# Redesigning an antibody Fv against a Lysobacter carboxypeptidase regulatory-like domain-containing protein

Target sequence: MSSKRLAATLAVMLFGAVSLAQAQSSSGSITGTAVAGDVVNIQGAVTGFHRELKIEKDGKYSVRAVPTGSYIVTVTHADGTQTESAIEVRVGSSARVK

Starting antibody: VH: QVQLQESGPGLVKPSETLSLTCTVSGGSISSDDYSWGWIRQPPGKGLEWIGSIYYNGIPLYNPSLKSRVTISVDTSKNQFSLKMNSMTAADTAVYYCARIDIKRPSPGSRRLTRHFGYWGQGTLVTVSS VL: QSALTQPPSVSGAPGQRVAISCTGSSAKIGSGYGVHWYQQLPRTAPKLLIYGNNIRASGVPDRFSGSQSGTSASLVITGLQPEDEADYFCQSYERSILTDVFGTGTKVTVL

Here is the predicted structure of the unmutated complex.
Amino acid sequence: MSSKRLAATLAVMLFGAVSLAQAQSSSGSITGTAVAGDVVNIQGAVTGFHRELKIEKDGKYSVRAVPTGSYIVTVTHADGTQTESAIEVRVGSSARVK
Amino acid sequence: QVQLQESGPGLVKPSETLSLTCTVSGGSISSDDYSWGWIRQPPGKGLEWIGSIYYNGIPLYNPSLKSRVTISVDTSKNQFSLKMNSMTAADTAVYYCARIDIKRPSPGSRRLTRHFGYWGQGTLVTVSS
Amino acid sequence: QSALTQPPSVSGAPGQRVAISCTGSSAKIGSGYGVHWYQQLPRTAPKLLIYGNNIRASGVPDRFSGSQSGTSASLVITGLQPEDEADYFCQSYERSILTDVFGTGTKVTVL
């Protein structure tokens, strides 16, 4: 399995079977690009939704079945520096982290 | 150098909507380094964060107030605004706007801080018939 | 709703040392963007004093210092001056609910 398929599998694995059921009603996805060693923290304002991704290879990441609402995404790089992005997830949309 | 100034009515009737605007001067509201917040303080009491907004229009709200609060931003006027519905006497307070700085505290620091760097002078809002 | 806990008041004579504690759950302190402190002189807006646990804002005298350990933070004023008589608030960011949280406030009295 390639690392690109692993990133998509990781998003499903983070939610398991419950993630798939929740995606039916009011969810979207979060996508972005990252480099190896990044830690991507995704925190929801309303739902308490939280995910933390440890990025093992450079490339795109995707988190599916994310409840709609406002999110703060914090990326911590391998050297410890951080960035913060505010995004909104809408039904059926893919919100992109810059 | 940045300055913030609240404007709006000082008196609001019970059950009506408070509408306040914060005008930012000496700096641009359009920056990824900042968020823009509303805080209130009832007379003789402590500070309560109401909510904040990023210049791209994404807000964060105090969960206890979320159902009655809308914060918005108008980057063309360098302003952000607060609307709070269903005002009661318990909402009587000084209302402050503030710039939230989201920055590394020094070049060698690894982590961001998130703090209220600059405050407006505040405006008293009284809820009374 | 939750606030960070501070003593309601502390006092000291001029020249003395006072300390103000700020405590909360691990979700409120030690988990995010640091603890910050604000000075509010009578009838004025709060002013940033300390940010990121221990960094003084521009123009703040070095008799003000801050620290954080575990679920507690502290503001220390050494060489207490009459003009230090004010209310002091700590503040943090509870990242798990994306909420800014202020402390209950401490009145510093100079005797």

The site on this Lysobacter protein is mostly β-strand. It includes nonpolar Ile72 and Ala86, polar Gln43 and Gln82, and acidic Glu84, with Ala45 and Val46 in a loop. The antibody meets it mainly through CDR-H2, CDR-H3 and CDR-L3.

Antibody residues are marked HC (heavy chain) or LC (light chain) and numbered sequentially along each chain; unmarked residues belong to the target. Every structure and binding outcome here comes from computation, with nothing measured. Each variant is built on and compared with the working design, the best one so far.

## CDR-H2 and CDR-L3

What happens on changing HC Ile58 to Val?

Prediction: The variant is expected to be a stronger binder, and it becomes the working design. Valine keeps isoleucine's packing against Ala86, Ile87 and Glu88 and adds Ser70. Elsewhere, LC Arg95 gains a hydrogen bond to the Ile72 backbone, while HC Arg114 loses its salt bridge with Glu84. A shorter side chain that is still branched and nonpolar may let CDR-H2 settle more closely against the strands.

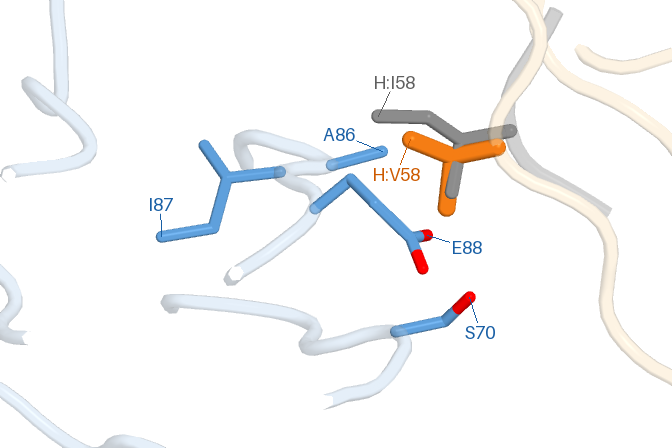
HC Ile58 to Val beside Ser70, Ala86, Ile87 and Glu88, with the old side chain gray, the new one orange and target residues blue. The close-ups each come from a single predicted structure, whose polar contacts are dashed; the text follows the consensus of the predictions, so the two can differ.

How does the design respond to HC Tyr54 to Arg together with LC Ile97 to Arg?

Prediction: Predicted affinity falls sharply, and the model cannot place the antibody with confidence. HC Tyr54 normally lies against Ile72 and Ala86 and hydrogen-bonds to Glu84, whereas LC Ile97 only grazes Ala45. Arginine could pair with a glutamate but is a poor substitute for a ring on a nonpolar patch. Losing the tyrosine is the likelier cause, though the replacements are not separated.

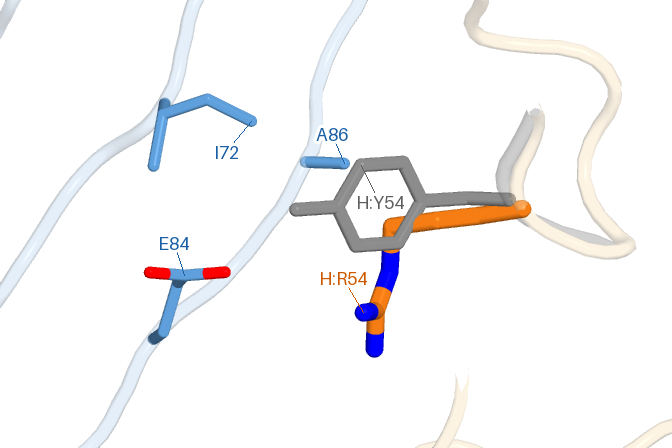
HC Tyr54 to Arg, overlaid on the earlier pose, with Ile72, Glu84 and Ala86.

What about HC Val58 to Ser with LC Arg95 to Tyr?

Prediction: This variant is much less likely to bind, by the model, and has no reliable pose. Serine offers little of the nonpolar surface that valine sets against Ala86 and Ile87. Tyrosine may be too rigid to reproduce the hydrogen bonds from LC Arg95 to Asn41, Thr74 and the Ile72 backbone. Either change could be responsible.

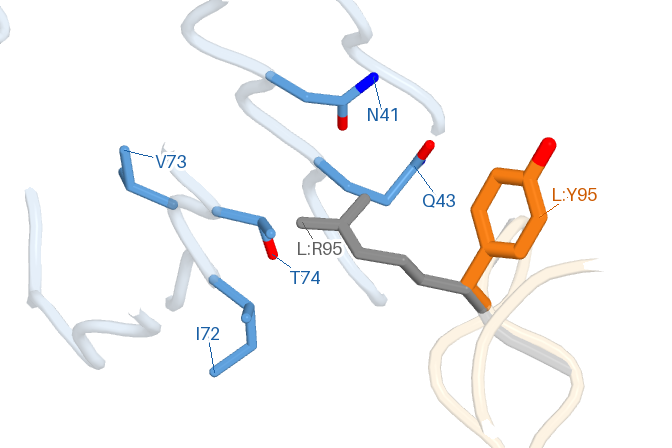
LC Arg95 to Tyr, overlaid on the earlier pose, near Asn41, Gln43, Ile72 and Thr74.

## CDR-H3 and the loops around it

Does HC Arg110 to Tyr make a difference?

Prediction: Predicted affinity is about the same, so the working design stays. Arginine's hydrogen bond to the Asp79 backbone gives way to tyrosine packing along Asp79, Gly80 and Thr81. The main-chain hydrogen bond with Gln82 survives, and the new packing may offset the lost polar contact.

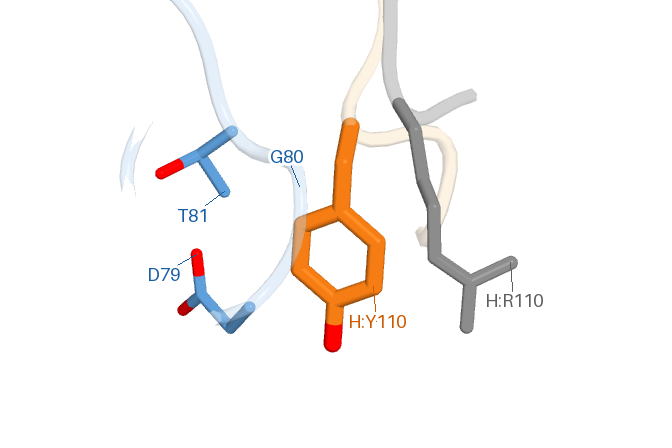
HC Arg110 to Tyr next to Asp79, Gly80 and Thr81.

What follows from HC Asn56 to Ser and LC Ser96 to Asn?

Prediction: The variant is predicted to bind more weakly and is set aside. HC Asn56 hydrogen-bonds to the Ala86 backbone, which the shorter serine scarcely reaches. At LC position 96, a backbone hydrogen bond to Gln43 fades to a glancing contact. HC Arg114 regains its salt bridge with Glu84, but this apparently does not make up for the losses.

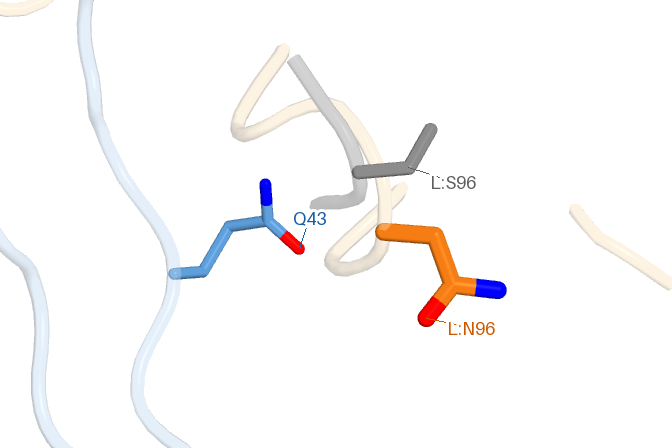
LC Ser96 to Asn beside Gln43.

How does HC Ile102 to Phe fare alongside LC Ser96 to Leu?

Prediction: The pair is predicted to diminish binding greatly, and neither is kept. Local contacts hardly change: HC Phe102 brushes Glu84 as isoleucine does, and LC Leu96 retains the backbone hydrogen bond to Gln43. However, LC Arg95 loses its hydrogen bonds to Thr74 and the Ile72 backbone. The added bulk may disturb the loops, though the contacts do not fully explain so large a drop.

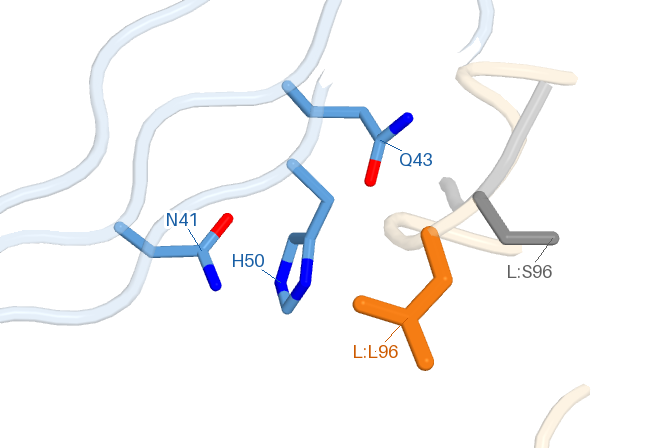
LC Ser96 to Leu near Asn41, Gln43 and His50.

What is the effect of HC Leu112 to Gly with LC Arg95 to Gly?

Prediction: A weaker binder is expected, so both are discarded. HC Leu112 packs along Gln82, Thr83 and Glu84, where glycine makes no lasting contact. LC Gly95 gives up arginine's hydrogen bonds and merely skims Gln82. The antibody shifts, taking HC Leu60 off Ile72 and breaking the bonds from HC Arg110 to Asp79 and Gln82. Removing these side chains probably costs both contact surface and loop stiffness.

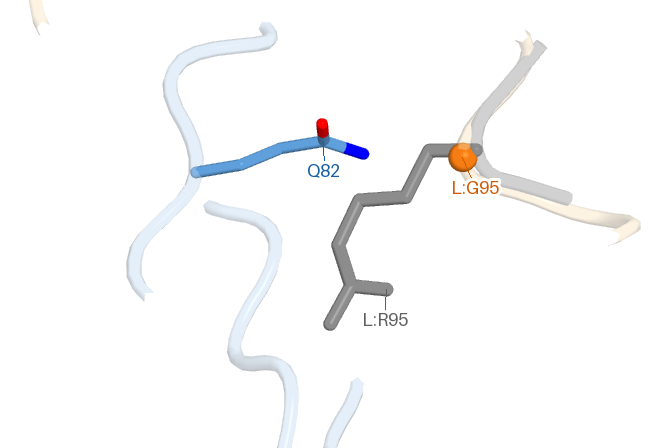
LC Arg95 to Gly near Gln82, with the old binder overlaid on the new pose.

And HC Arg110 to His combined with LC Leu98 to Asn?

Prediction: Predicted affinity falls, and the working design stands. HC His110 loses arginine's hydrogen bonds and only lightly touches Asp79 through Gln82. LC Asn98 trades leucine's packing on Gln43, Gly44, Ala45 and Ile72 for a hydrogen bond to the Gly44 backbone. LC Arg95 and LC Tyr33 also lose hydrogen bonds, although HC Lys66 gains one to the Val46 backbone. The new polar contacts seem a poor exchange for leucine's fit, but HC His110 may share the blame.

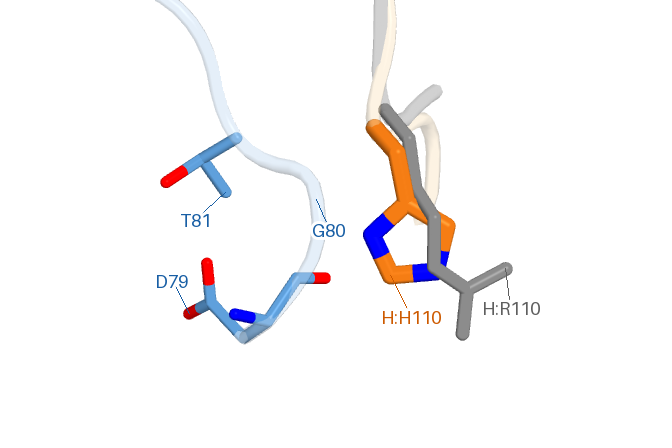
HC Arg110 to His beside Asp79, Gly80 and Thr81.

## Around Glu84 and Gln43

What comes of HC Arg114 to Lys and LC Arg95 to His?

Prediction: The variant is predicted to bind more tightly, and both replacements enter the working design. Where HC Arg114 only grazes Glu84, lysine packs against it and forms a salt bridge. LC His95 keeps the hydrogen bond to Asn41 and swaps those to Thr74 and the Ile72 backbone for packing on Gln43 and Ile72. HC Arg110 and LC Tyr33 lose hydrogen bonds as well. The charge pair and the compact ring plausibly outweigh these losses, though their shares are unknown.

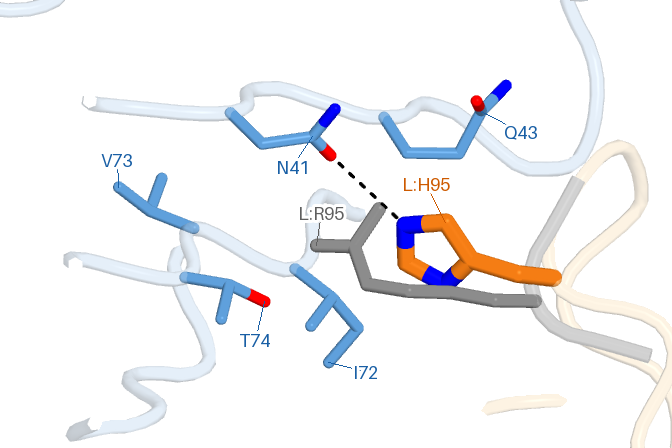
LC Arg95 to His among Asn41, Gln43, Ile72 and Thr74.

How about HC Lys114 to His with LC Leu98 to Tyr?

Prediction: The model makes this variant far less likely to bind, and it is dropped. Histidine, shorter than lysine and mostly uncharged, loses the salt bridge and any steady contact with the target. LC Tyr98 holds on to Gln43 but leaves Gly44, Ala45 and Ile72. The pose changes, with HC Asn56 and HC Val58 sliding from Ala86 toward Ser70 and Tyr71. Both the missing charge and the larger ring could contribute.

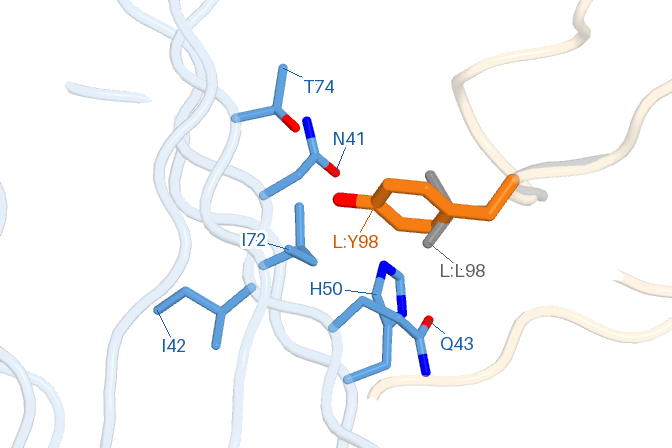
LC Leu98 to Tyr near Asn41, Gln43, His50 and Ile72, with the old binder overlaid on the new pose.

What does LC Ser96 to Gly do alone?

Prediction: Binding is expected to stay much as it is, and serine is retained. Glycine makes the same backbone hydrogen bond to Gln43, which suggests that the serine side chain adds little.

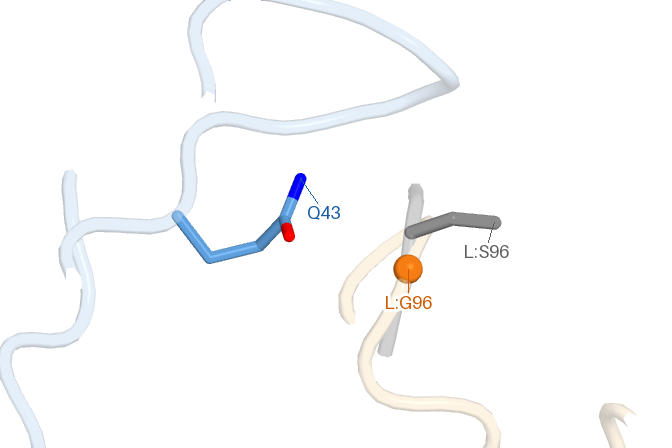
LC Ser96 to Gly beside Gln43.

And LC Leu98 to Phe alone?

Prediction: A much weaker binder is expected, so leucine stays. Phenylalanine covers Gln43, Gly44, Ala45 and Ile72 as leucine does, and even reaches Tyr71. Yet hydrogen bonds vanish between LC His95 and Asn41, LC Ser96 and Gln43, and HC Pro59 and Ser70. The ring appears too bulky for this spot, perhaps propping its neighbors away from their partners.

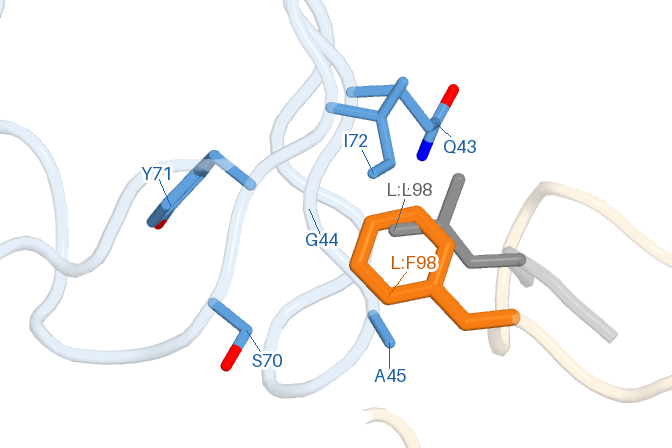
LC Leu98 to Phe among Gln43, Gly44, Ala45, Tyr71 and Ile72.

## The middle of CDR-H3

What results from HC Arg104 to Asn plus HC Arg111 to Lys?

Prediction: Together they are predicted to boost binding, and both join the working design. HC Asn104 preserves the packing on Thr81 and adds a hydrogen bond to the Gln82 backbone. HC Lys111 rests against Gln82, which arginine hardly touches. A short amide suits an exposed strand backbone, and the slimmer lysine may fit more closely, but neither is tested alone.

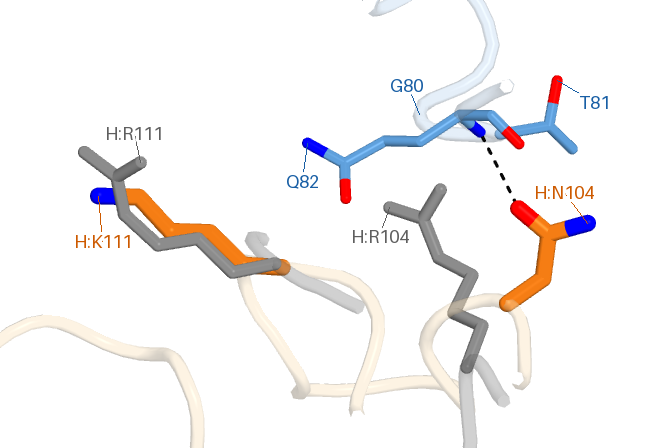
HC Arg104 to Asn and HC Arg111 to Lys beside Gly80, Thr81 and Gln82.

How does the variant with HC Lys103 to Arg and HC Ser109 to Ile compare?

Prediction: It is about as likely to bind, by the model, and is not adopted. HC Arg103 makes a new hydrogen bond to the Gln82 backbone just as HC Asn104 loses its own. HC position 109 has no steady contact either way. HC Asp32 and HC Tyr55 engage Lys98 and HC Ile102 packs on Glu84, while HC Pro59 loses its bond to Ser70. Gains and losses seem to cancel.

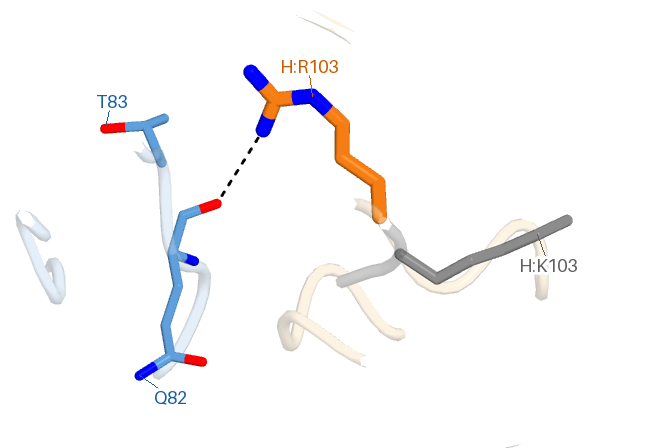
HC Lys103 to Arg near Gln82 and Thr83.

What if HC Ser109 to Ile is paired with HC Arg110 to Lys?

Prediction: Predicted affinity holds roughly level, leaving the working design as it is. HC position 109 again makes no lasting contact, and lysine skims Gln82 just as arginine now does. Both appear peripheral in this design.

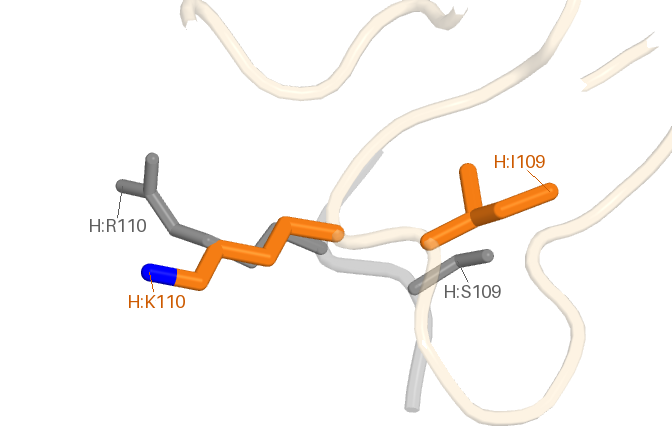
HC Arg110 to Lys and HC Ser109 to Ile, with no target residue close enough to draw.

## Across the strand face

Does HC Pro59 to Ala change anything?

Prediction: The variant is expected to bind about as tightly, and proline is kept. The backbone hydrogen bond to Ser70 dwindles to a light touch, suggesting that this bond contributes little by itself.

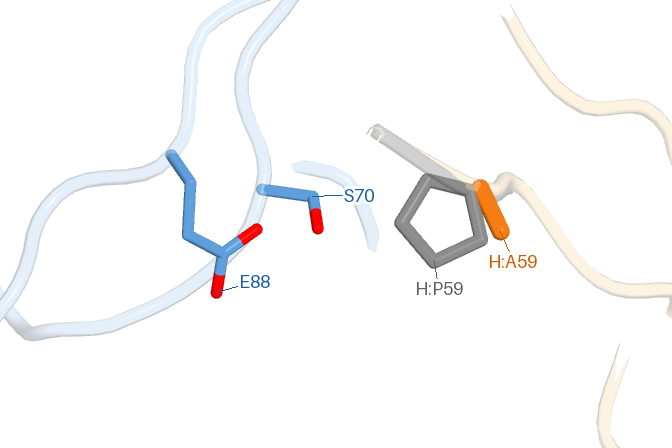
HC Pro59 to Ala near Ser70 and Glu88.

What happens with HC Tyr54 to Gln and HC Ile102 to Ala?

Prediction: Predicted affinity falls steeply, with no trustworthy pose, and the variant is rejected. Glutamine can form hydrogen bonds but lacks the flat ring that HC Tyr54 spreads over Ile72, Glu84 and Ala86. HC Ile102 has only marginal contact with Glu84, so tyrosine is again the main suspect, although alanine could also unsettle CDR-H3.

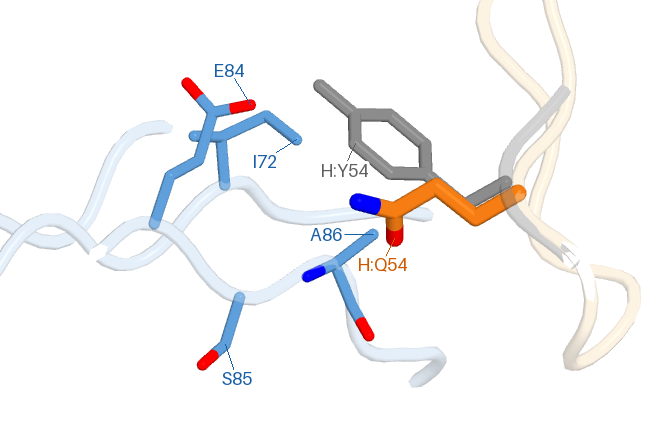
HC Tyr54 to Gln, overlaid on the earlier pose, with Ile72, Glu84 and Ala86.

What is the outcome of LC Ile97 to Val?

Prediction: No clear change in binding is expected, and isoleucine remains. Both side chains just brush Ala45. Elsewhere, HC Asp32 forms a salt bridge with Lys98 and HC Val58 packs on Glu88, without evident benefit.

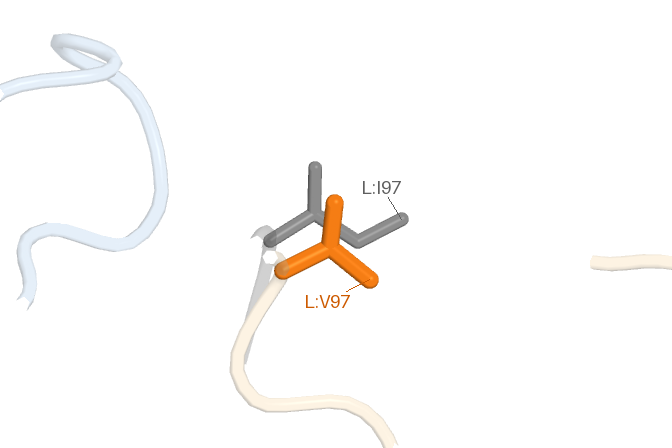
LC Ile97 to Val, with no target residue close enough to draw.

## What this target wants

The best design carries HC Ile58 to Val, HC Arg104 to Asn, HC Arg111 to Lys, HC Arg114 to Lys and LC Arg95 to His. It is predicted to bind far more tightly than the starting antibody, with a confidently modelled interface.

Final sequence: VH: QVQLQESGPGLVKPSETLSLTCTVSGGSISSDDYSWGWIRQPPGKGLEWIGSIYYNGVPLYNPSLKSRVTISVDTSKNQFSLKMNSMTAADTAVYYCARIDIKNPSPGSRKLTKHFGYWGQGTLVTVSS VL: QSALTQPPSVSGAPGQRVAISCTGSSAKIGSGYGVHWYQQLPRTAPKLLIYGNNIRASGVPDRFSGSQSGTSASLVITGLQPEDEADYFCQSYEHSILTDVFGTGTKVTVL

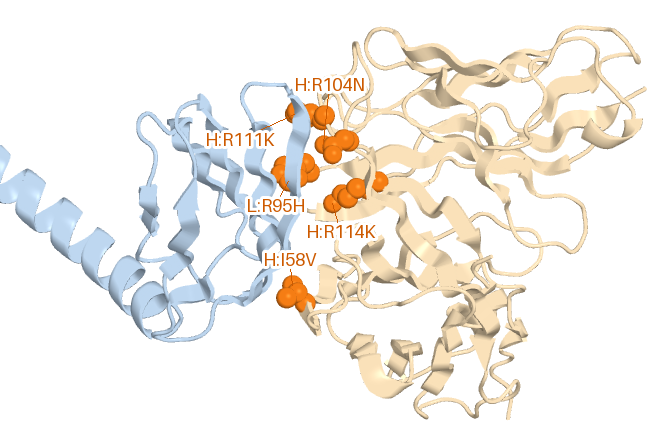
The whole final complex, with the target pale blue, the binder pale orange and side chains that differ from the start as orange spheres.

The predictions favor closely fitted nonpolar side chains around Ile72 and Ala86. Their clearest preferences, each supported by a lone replacement, are valine over isoleucine at HC position 58 and leucine over phenylalanine at LC position 98. Paired replacements also point to keeping the ring and hydroxyl of HC Tyr54 and the packing of HC Leu112. HC Leu60 on Ile72 and HC Lys66 on Val46 add contact but are untested.

For the polar surface, the model favors a positive charge that reaches Glu84, as HC Lys114 does, and short amides at HC Asn56 and HC Asn104 for the target's backbone. HC Lys111 lies against Gln82, and the compact ring of LC His95 combines packing on Gln43 with a hydrogen bond to Asn41. These preferences also rest on paired replacements.

HC positions 59, 109 and 110 and LC position 97 tolerate some changes with little predicted effect. The predictions argue against side chains larger than serine at LC position 96, aromatic or polar ones at LC position 98, and stripping nonpolar surface from HC positions 54, 58 and 112. They give no support to seeking extra contact at the expense of the surrounding hydrogen bonds.